Mutating a minibinder against a DUF4258 protein

The target is a DUF4258 domain-containing protein from Elioraea.

Target sequence: MIGTRVAIEAGAPVLTPAQMAAALGLDERALRDELRAGRVFSLVERGEGRDAGRLRGRLRWRSLEVVLVIDADGTVLEMARSGEWRR

Starting minibinder: RWERVFELRVSKDPNDIISIEVIGANGESYLFQFFPGDDVDEQLEDLSEEVRAAVRSLVEAALAQ

Co-folded model of the target and the binder:
């Protein structure tokens, strides 16, 4: 995902279903089912100071957390994934 | 430094009602409920564009075929 471009709309990152599924290591059907069950959380943070102009998106699913640092043009600069359990 | 802007959660109950929980930076929470096919933008028009964009993204993924 680093170097991939995500859409920026009104200062917020907008991931496609394919991008969100890839970030969580799910296929799109599984992502849909997990979202519908209320098991996926999304958090948006805005950079300040030296990070001004950047965004940070967090996706949480079960014990997995994916953190994306996104440049103002939508380029994913960093990706961190934590957690071990799937299914 | 990173400032928290909002947190989102989507769910769909057995009656096909879609619930969107939005939690703002101050902990203020909003709950939006609608059926698939409702005009999401109309129901969310009082929210900032950044929140609406993020909500639209999650709803799209939750409703994907």

Every structure and binding effect here is a computer prediction, not a measurement.

Round 1 gives the binder phenylalanine in place of Leu8, tyrosine in place of Leu58, aspartate in place of Glu60 and phenylalanine in place of Ala62. Leu8 pairs backbones with target Ser42, Leu58 touches target Met20 and Ser42, Glu60 grazes target Pro17, and Ala62 meets target Leu35 and Arg36. Together the mutations are predicted to worsen binding. No reliable pose emerges, perhaps because the added rings crowd the interface. The starting sequence remains the working design.

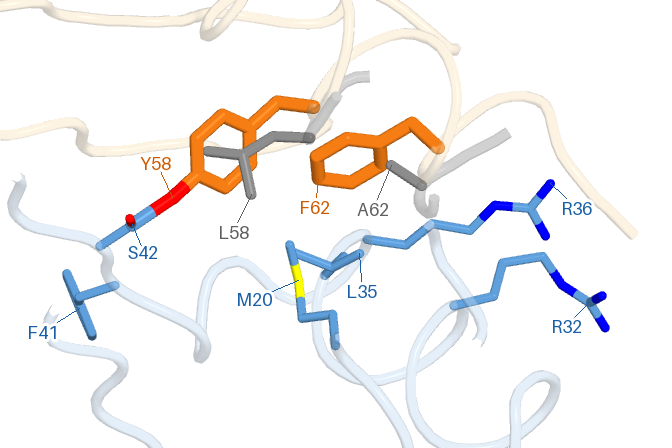
Tyrosine in place of Leu58 and phenylalanine in place of Ala62 near target Met20, Leu35, Arg36 and Ser42, with old side chains gray, new ones orange and target residues blue. In every panel, a dashed line is a polar contact in that particular model; some don't hold up in repeat predictions, and the text doesn't count them.

Round 2 puts histidine in place of Lys12, which lies against the like-charged target Arg36 and hydrogen-bonds to its backbone. This binder is predicted to fall far short of the working design and is dropped. It cannot be placed with confidence, so a poor fit of the ring is only a guess.

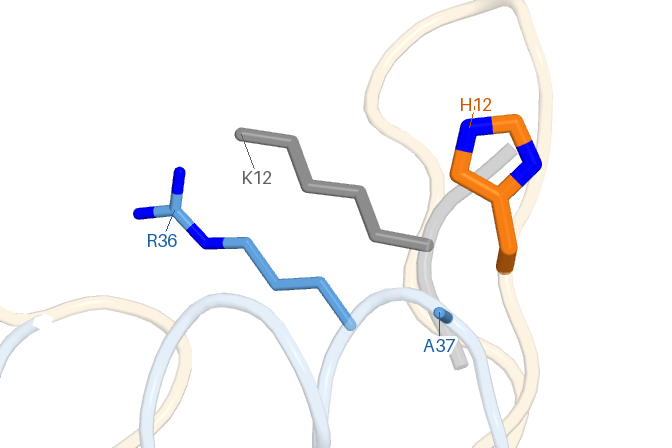
Histidine in place of Lys12, overlaid on the earlier pose beside target Arg36 and Ala37.

Round 3 tries tyrosine in place of Glu50, which touches target Ala10 and forms a salt bridge with target Arg46. We'd expect binding on par with the working design's, so Glu50 stays. The ring lies across target Ala10, Gly11, Ala12 and Arg46, and that packing may offset the lost bridge.

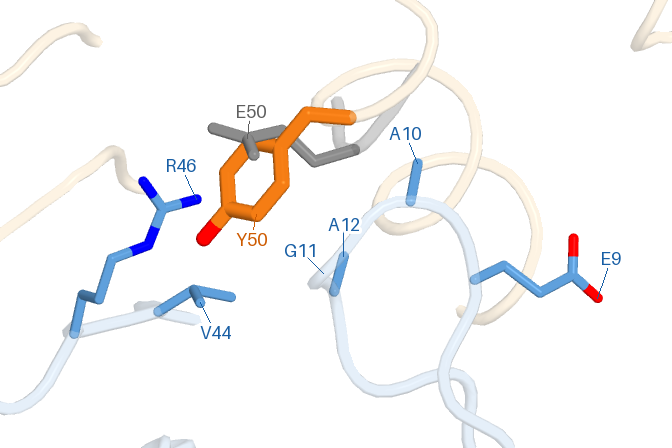
Tyrosine in place of Glu50, with target Ala10, Gly11, Ala12 and Arg46.

Round 4 puts methionine in place of Lys12, the neighbor of target Arg36. The predicted verdict is favorable, and this becomes the working design. Methionine keeps both the backbone bond and the contact with Arg36. It probably helps by offering a similarly long, flexible chain without the repelling charge.

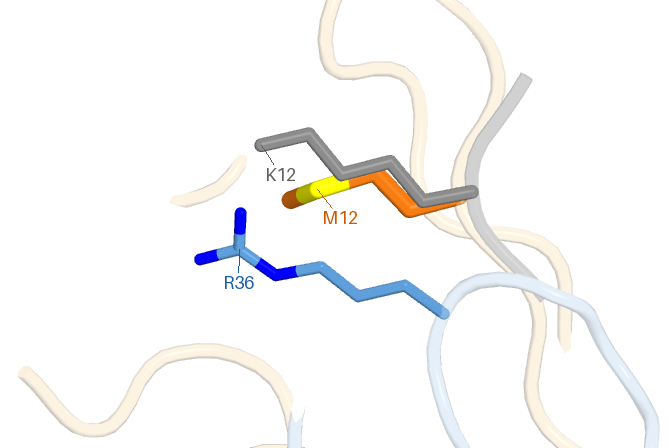
Methionine in place of Lys12, beside target Arg36.

Round 5 brings phenylalanine in place of Trp2, arginine in place of Glu3, alanine in place of Ser57 and leucine in place of Ala62. Trp2 covers a target patch that includes Gly47, Arg54, Arg56 and Val69, and Glu3 sits against the like-charged target Glu48. Ser57 hydrogen-bonds to the backbone of target Leu15, and the backbone of Ala62 to target Arg36. Per the model, binding moves sharply upward, and all four are kept.

Phe2 covers most of the same patch, Arg3 forms a salt bridge with target Glu48 despite the nearby target Arg46, and Leu62 rests against target Leu35 and Arg36. Ala57 gives up its hydrogen bond. Turning repulsion into attraction and adding nonpolar contact are plausible causes, though no mutation is tested alone.

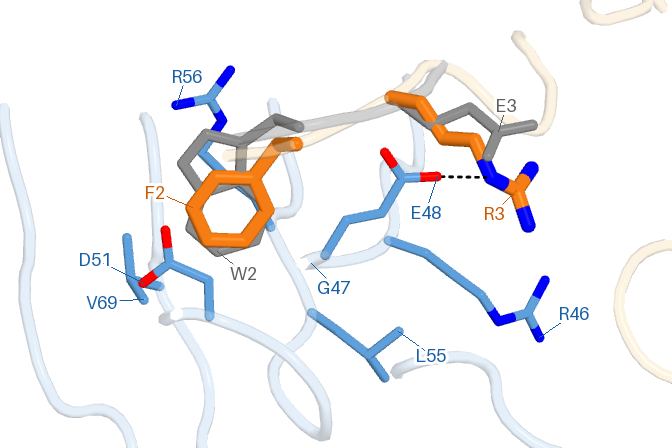
Phenylalanine in place of Trp2 and arginine in place of Glu3, with target Arg46, Gly47, Glu48 and Arg56.

Round 6 tries methionine in place of Arg1, proline in place of Ala53 and arginine in place of Leu63. Arg1 bonds through its backbone to target Glu48 and Asp51, Ala53 touches target Glu9, and Leu63 grazes target Arg36. The set is predicted to improve binding and is carried forward. Met1 keeps the backbone bonds, Pro53 also reaches target Ala10, and Arg63 stays peripheral. The binder's far end gains contacts with target Arg32 and Arg36, while its Glu50 loses the salt bridge. The credit cannot be divided among the three.

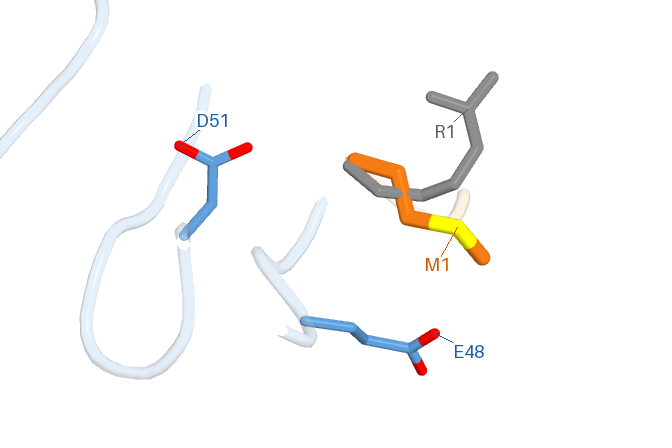
Methionine in place of Arg1, with target Glu48 and Asp51.

Round 7 puts arginine in place of Pro53, which rests on target Glu9 and Ala10. This binder is predicted to underperform the working design badly, so proline stays. Arg53 forms a salt bridge with Glu9 but loses Ala10, and binder Glu50 regains its bridge to target Arg46. A compact fit here may be worth more than salt bridges.

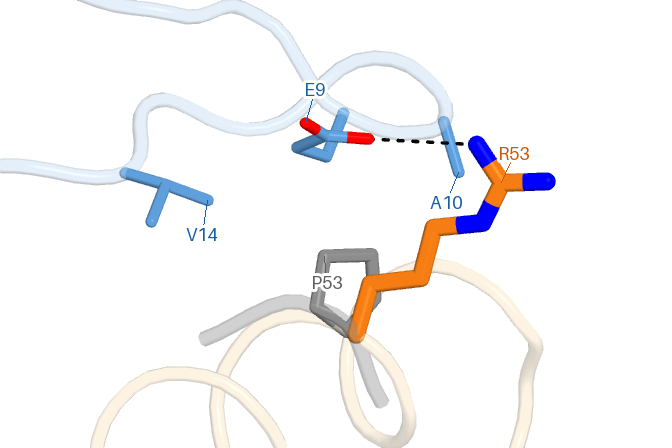
Arginine in place of Pro53, with target Glu9, Ala10 and Val14.

Round 8 tries arginine in place of Met12, which lies along target Arg36. We'd expect weaker binding than the working design's, and methionine is retained. Arg12 keeps the backbone bond, but binder Leu62 loses its own to Arg36. Renewed repulsion between positive charges is the likely cause, in keeping with round 4.

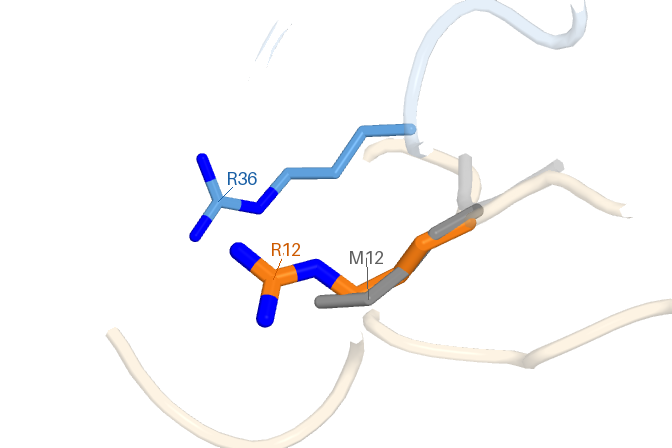
Arginine in place of Met12, beside target Arg36.

Round 9 puts isoleucine in place of the binder's Val40, a first-helix residue with no lasting target contact. The computed verdict is neutral, and valine stays. Isoleucine makes no steady contact either, which probably explains the result.

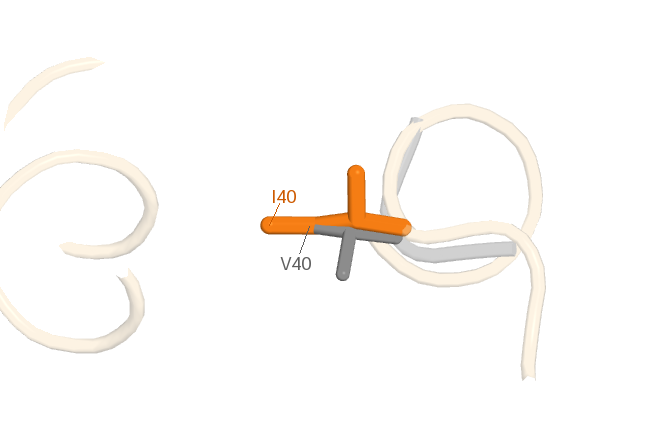
Isoleucine in place of binder Val40, with no target residue near enough to draw.

Round 10 tries tyrosine in place of Phe2, which covers target Glu45 to Gly47, Asp51 and Arg54 to Arg56. Modelled binding moves neither up nor down, and Phe2 remains. Tyrosine touches the same residues, suggesting that the ring does the work and the hydroxyl adds little.

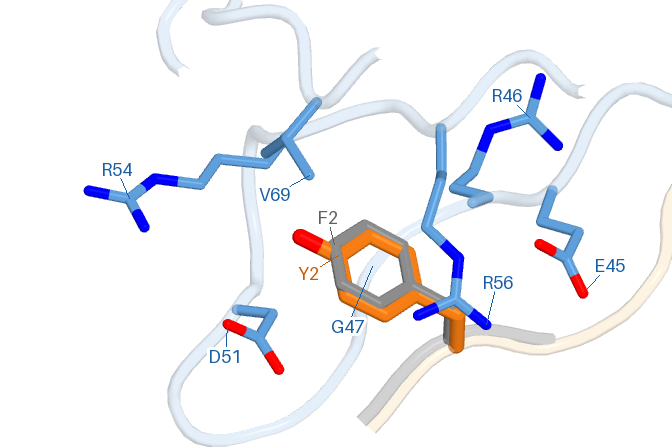
Tyrosine in place of Phe2, with target Glu45, Gly47, Asp51, Arg54 and Arg56.

Round 11 brings leucine in place of Glu7, valine in place of Arg9, histidine in place of Ser11 and glutamate in place of Leu62. Glu7 skims the target around Ser42 and Ser11 around Ala37, while Arg9 leans on target Phe41 and Leu62 on target Leu35 and Arg36. The mutations are predicted to make binding much worse and are discarded. No dependable pose results. A charge beside the nonpolar Leu35 is one suspect among several.

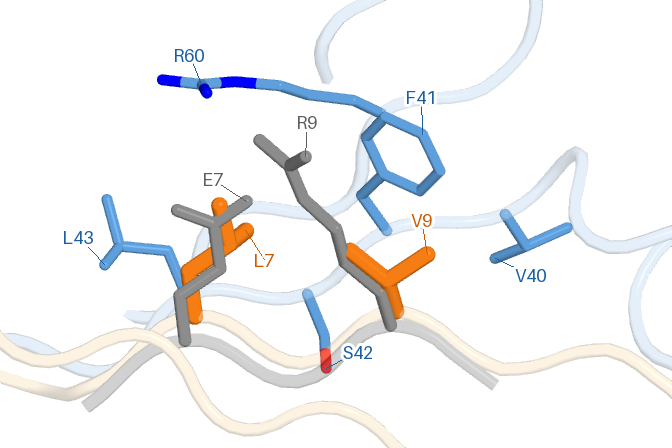
Leucine in place of Glu7 and valine in place of Arg9, overlaid on the earlier pose near target Phe41, Ser42 and Leu43.

Round 12 tries methionine in place of Phe2, tryptophan in place of Phe6 and leucine in place of Val10. On the target, the old residues touch the Gly47 patch, Ala12 and Val44, and Leu35, respectively. This binder is predicted to trail the working design by a wide margin and is set aside. Met2 loses target Arg54, Trp6 keeps the same partners, and Leu10 only brushes Leu35. These modest shifts do not fully explain so large a drop.

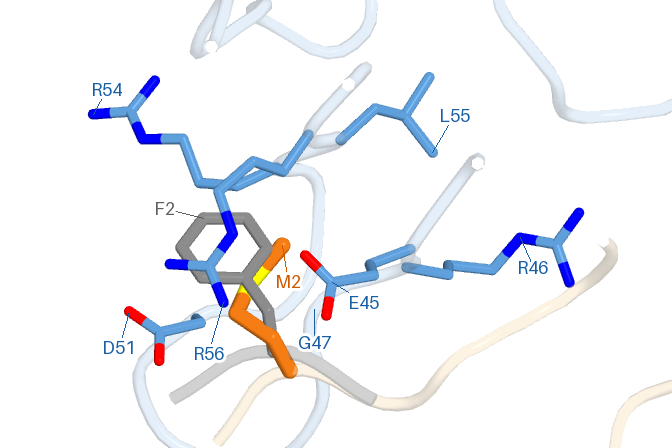
Methionine in place of Phe2, with target Glu45, Gly47, Arg54 and Arg56.

Round 13 puts aspartate in place of Phe6, phenylalanine in place of Met12 and glutamate in place of Ala64. Phe6 contacts target Ala12 and Val44, Met12 target Arg36, and Ala64 target Arg32 and Arg36. We'd expect far weaker binding, so none is kept. The pose is uncertain. Aspartate may suit its nonpolar neighbors poorly, and a ring at binder position 12 recalls round 2, but neither effect is isolated.

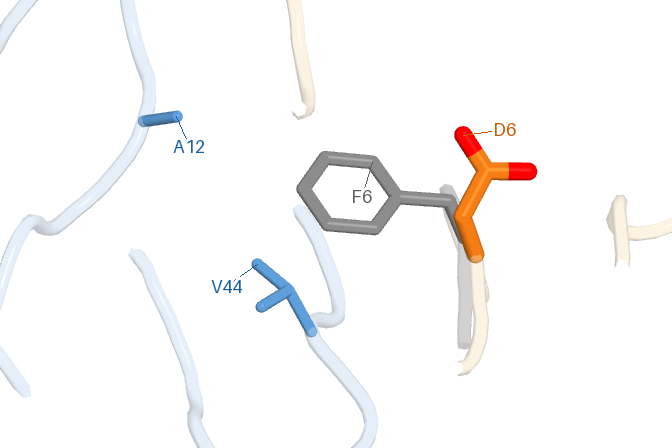
Aspartate in place of Phe6, with target Ala12 and Val44.

Round 14 brings methionine in place of Phe2, tyrosine in place of Arg4, phenylalanine in place of Leu8 and aspartate in place of Glu50. Phe2 covers the target's Gly47 patch, Arg4 touches target Leu43, Leu8 pairs with target Ser42, and Glu50 grazes target Arg46. The predicted verdict is strongly unfavorable, and the working design stands. Tyr4 and Phe8 keep their partners and Asp50 bridges to Arg46, but Met2 loses much of the patch and binder Ala64 loses its hold. As in round 12, removing the ring at position 2 may contribute.

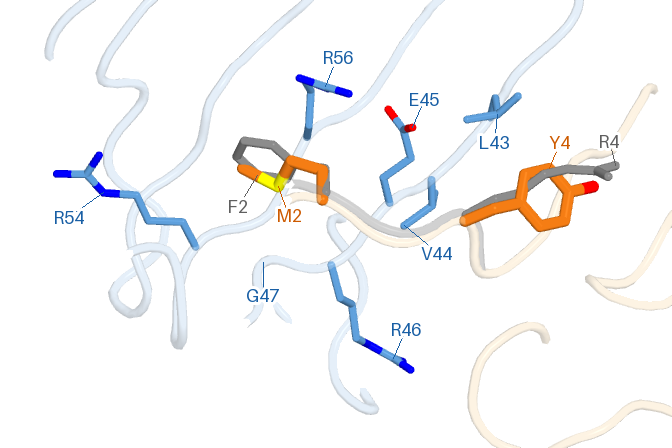
Methionine in place of Phe2 and tyrosine in place of Arg4, with target Leu43, Glu45, Gly47 and Arg56.

Round 15 tries asparagine in place of Ala54, which only just reaches target Val14. Per the model, binding moves upward, and the mutation joins the working design. Asn54 settles against Val14 and hydrogen-bonds to the backbone of target Pro13. Its amide seems to span a gap that alanine cannot.

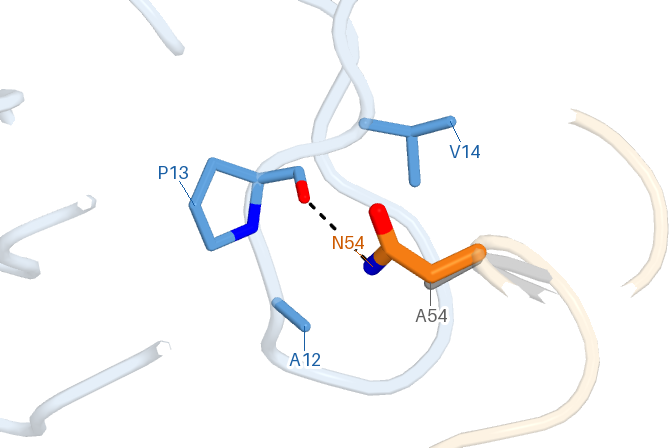
Asparagine in place of Ala54, with target Ala12, Pro13 and Val14.

Round 16 puts arginine in place of Leu62, which sits against target Leu35 and Arg36. The mutation is predicted to make binding far worse, so leucine stays. No trustworthy pose is found, but arginine would plausibly lose nonpolar packing and be repelled by Arg36.

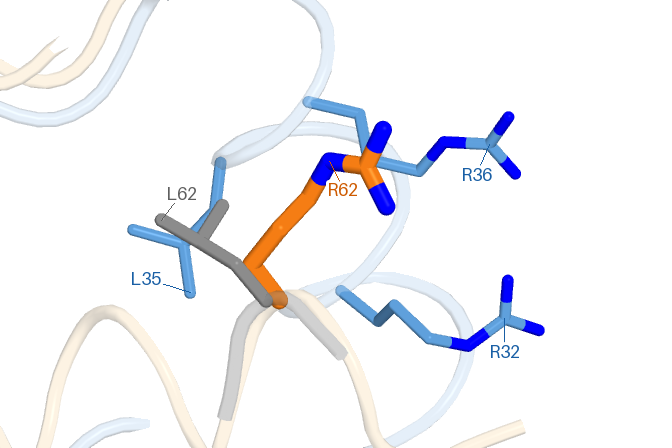
Arginine in place of Leu62, with target Arg32, Leu35 and Arg36.

Round 17 tries valine in place of Ile20, which lies in the binder's second strand without persistent target contact. This binder is predicted to perform like the working design, and Ile20 remains. Valine also stays out of the interface, so the lost methyl group probably matters little.

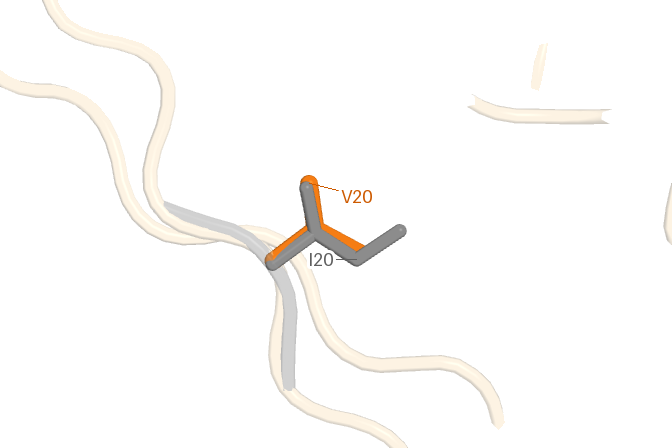
Valine in place of Ile20, with no target residue near enough to draw.

The best design comes from round 15 and also carries the mutations of rounds 4, 5 and 6. Its interface is modelled with confidence, and it is predicted to bind far better than the start.

Final sequence: MFRRVFELRVSMDPNDIISIEVIGANGESYLFQFFPGDDVDEQLEDLSEEVRPNVRALVEALRAQ

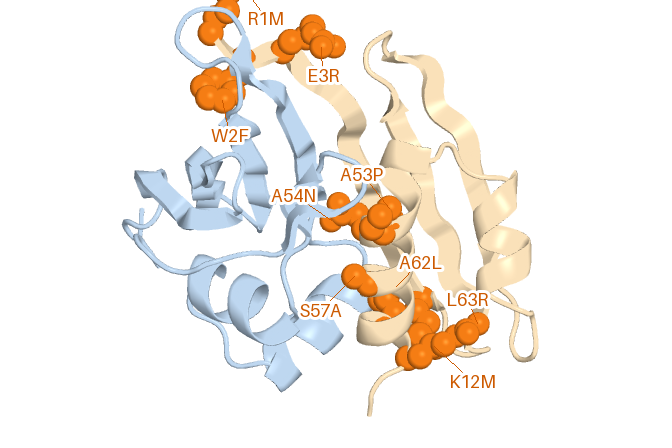
The final complex, with the target pale blue, the binder pale orange and side chains that differ from the start as orange spheres.

The predictions favor a binder whose first strand pairs backbones with target Arg36, Ser42, Val44, Arg46 and Glu48. Along that strand they favor phenylalanine or tyrosine at position 2 and an uncharged, flexible methionine at 12. Arginine at 3, opposite target Glu48, and phenylalanine at 6, over target Ala12 and Val44, also look useful, though that evidence comes from combined mutations.

On the binder's second helix, the predictions favor a compact residue such as proline at 53, asparagine at 54 to reach the target backbone, and leucine at 62 against target Leu35. They disfavor positive charge at 12 or 62, both beside target Arg36, as well as histidine at 12 and arginine at 53, even though that arginine gains a salt bridge.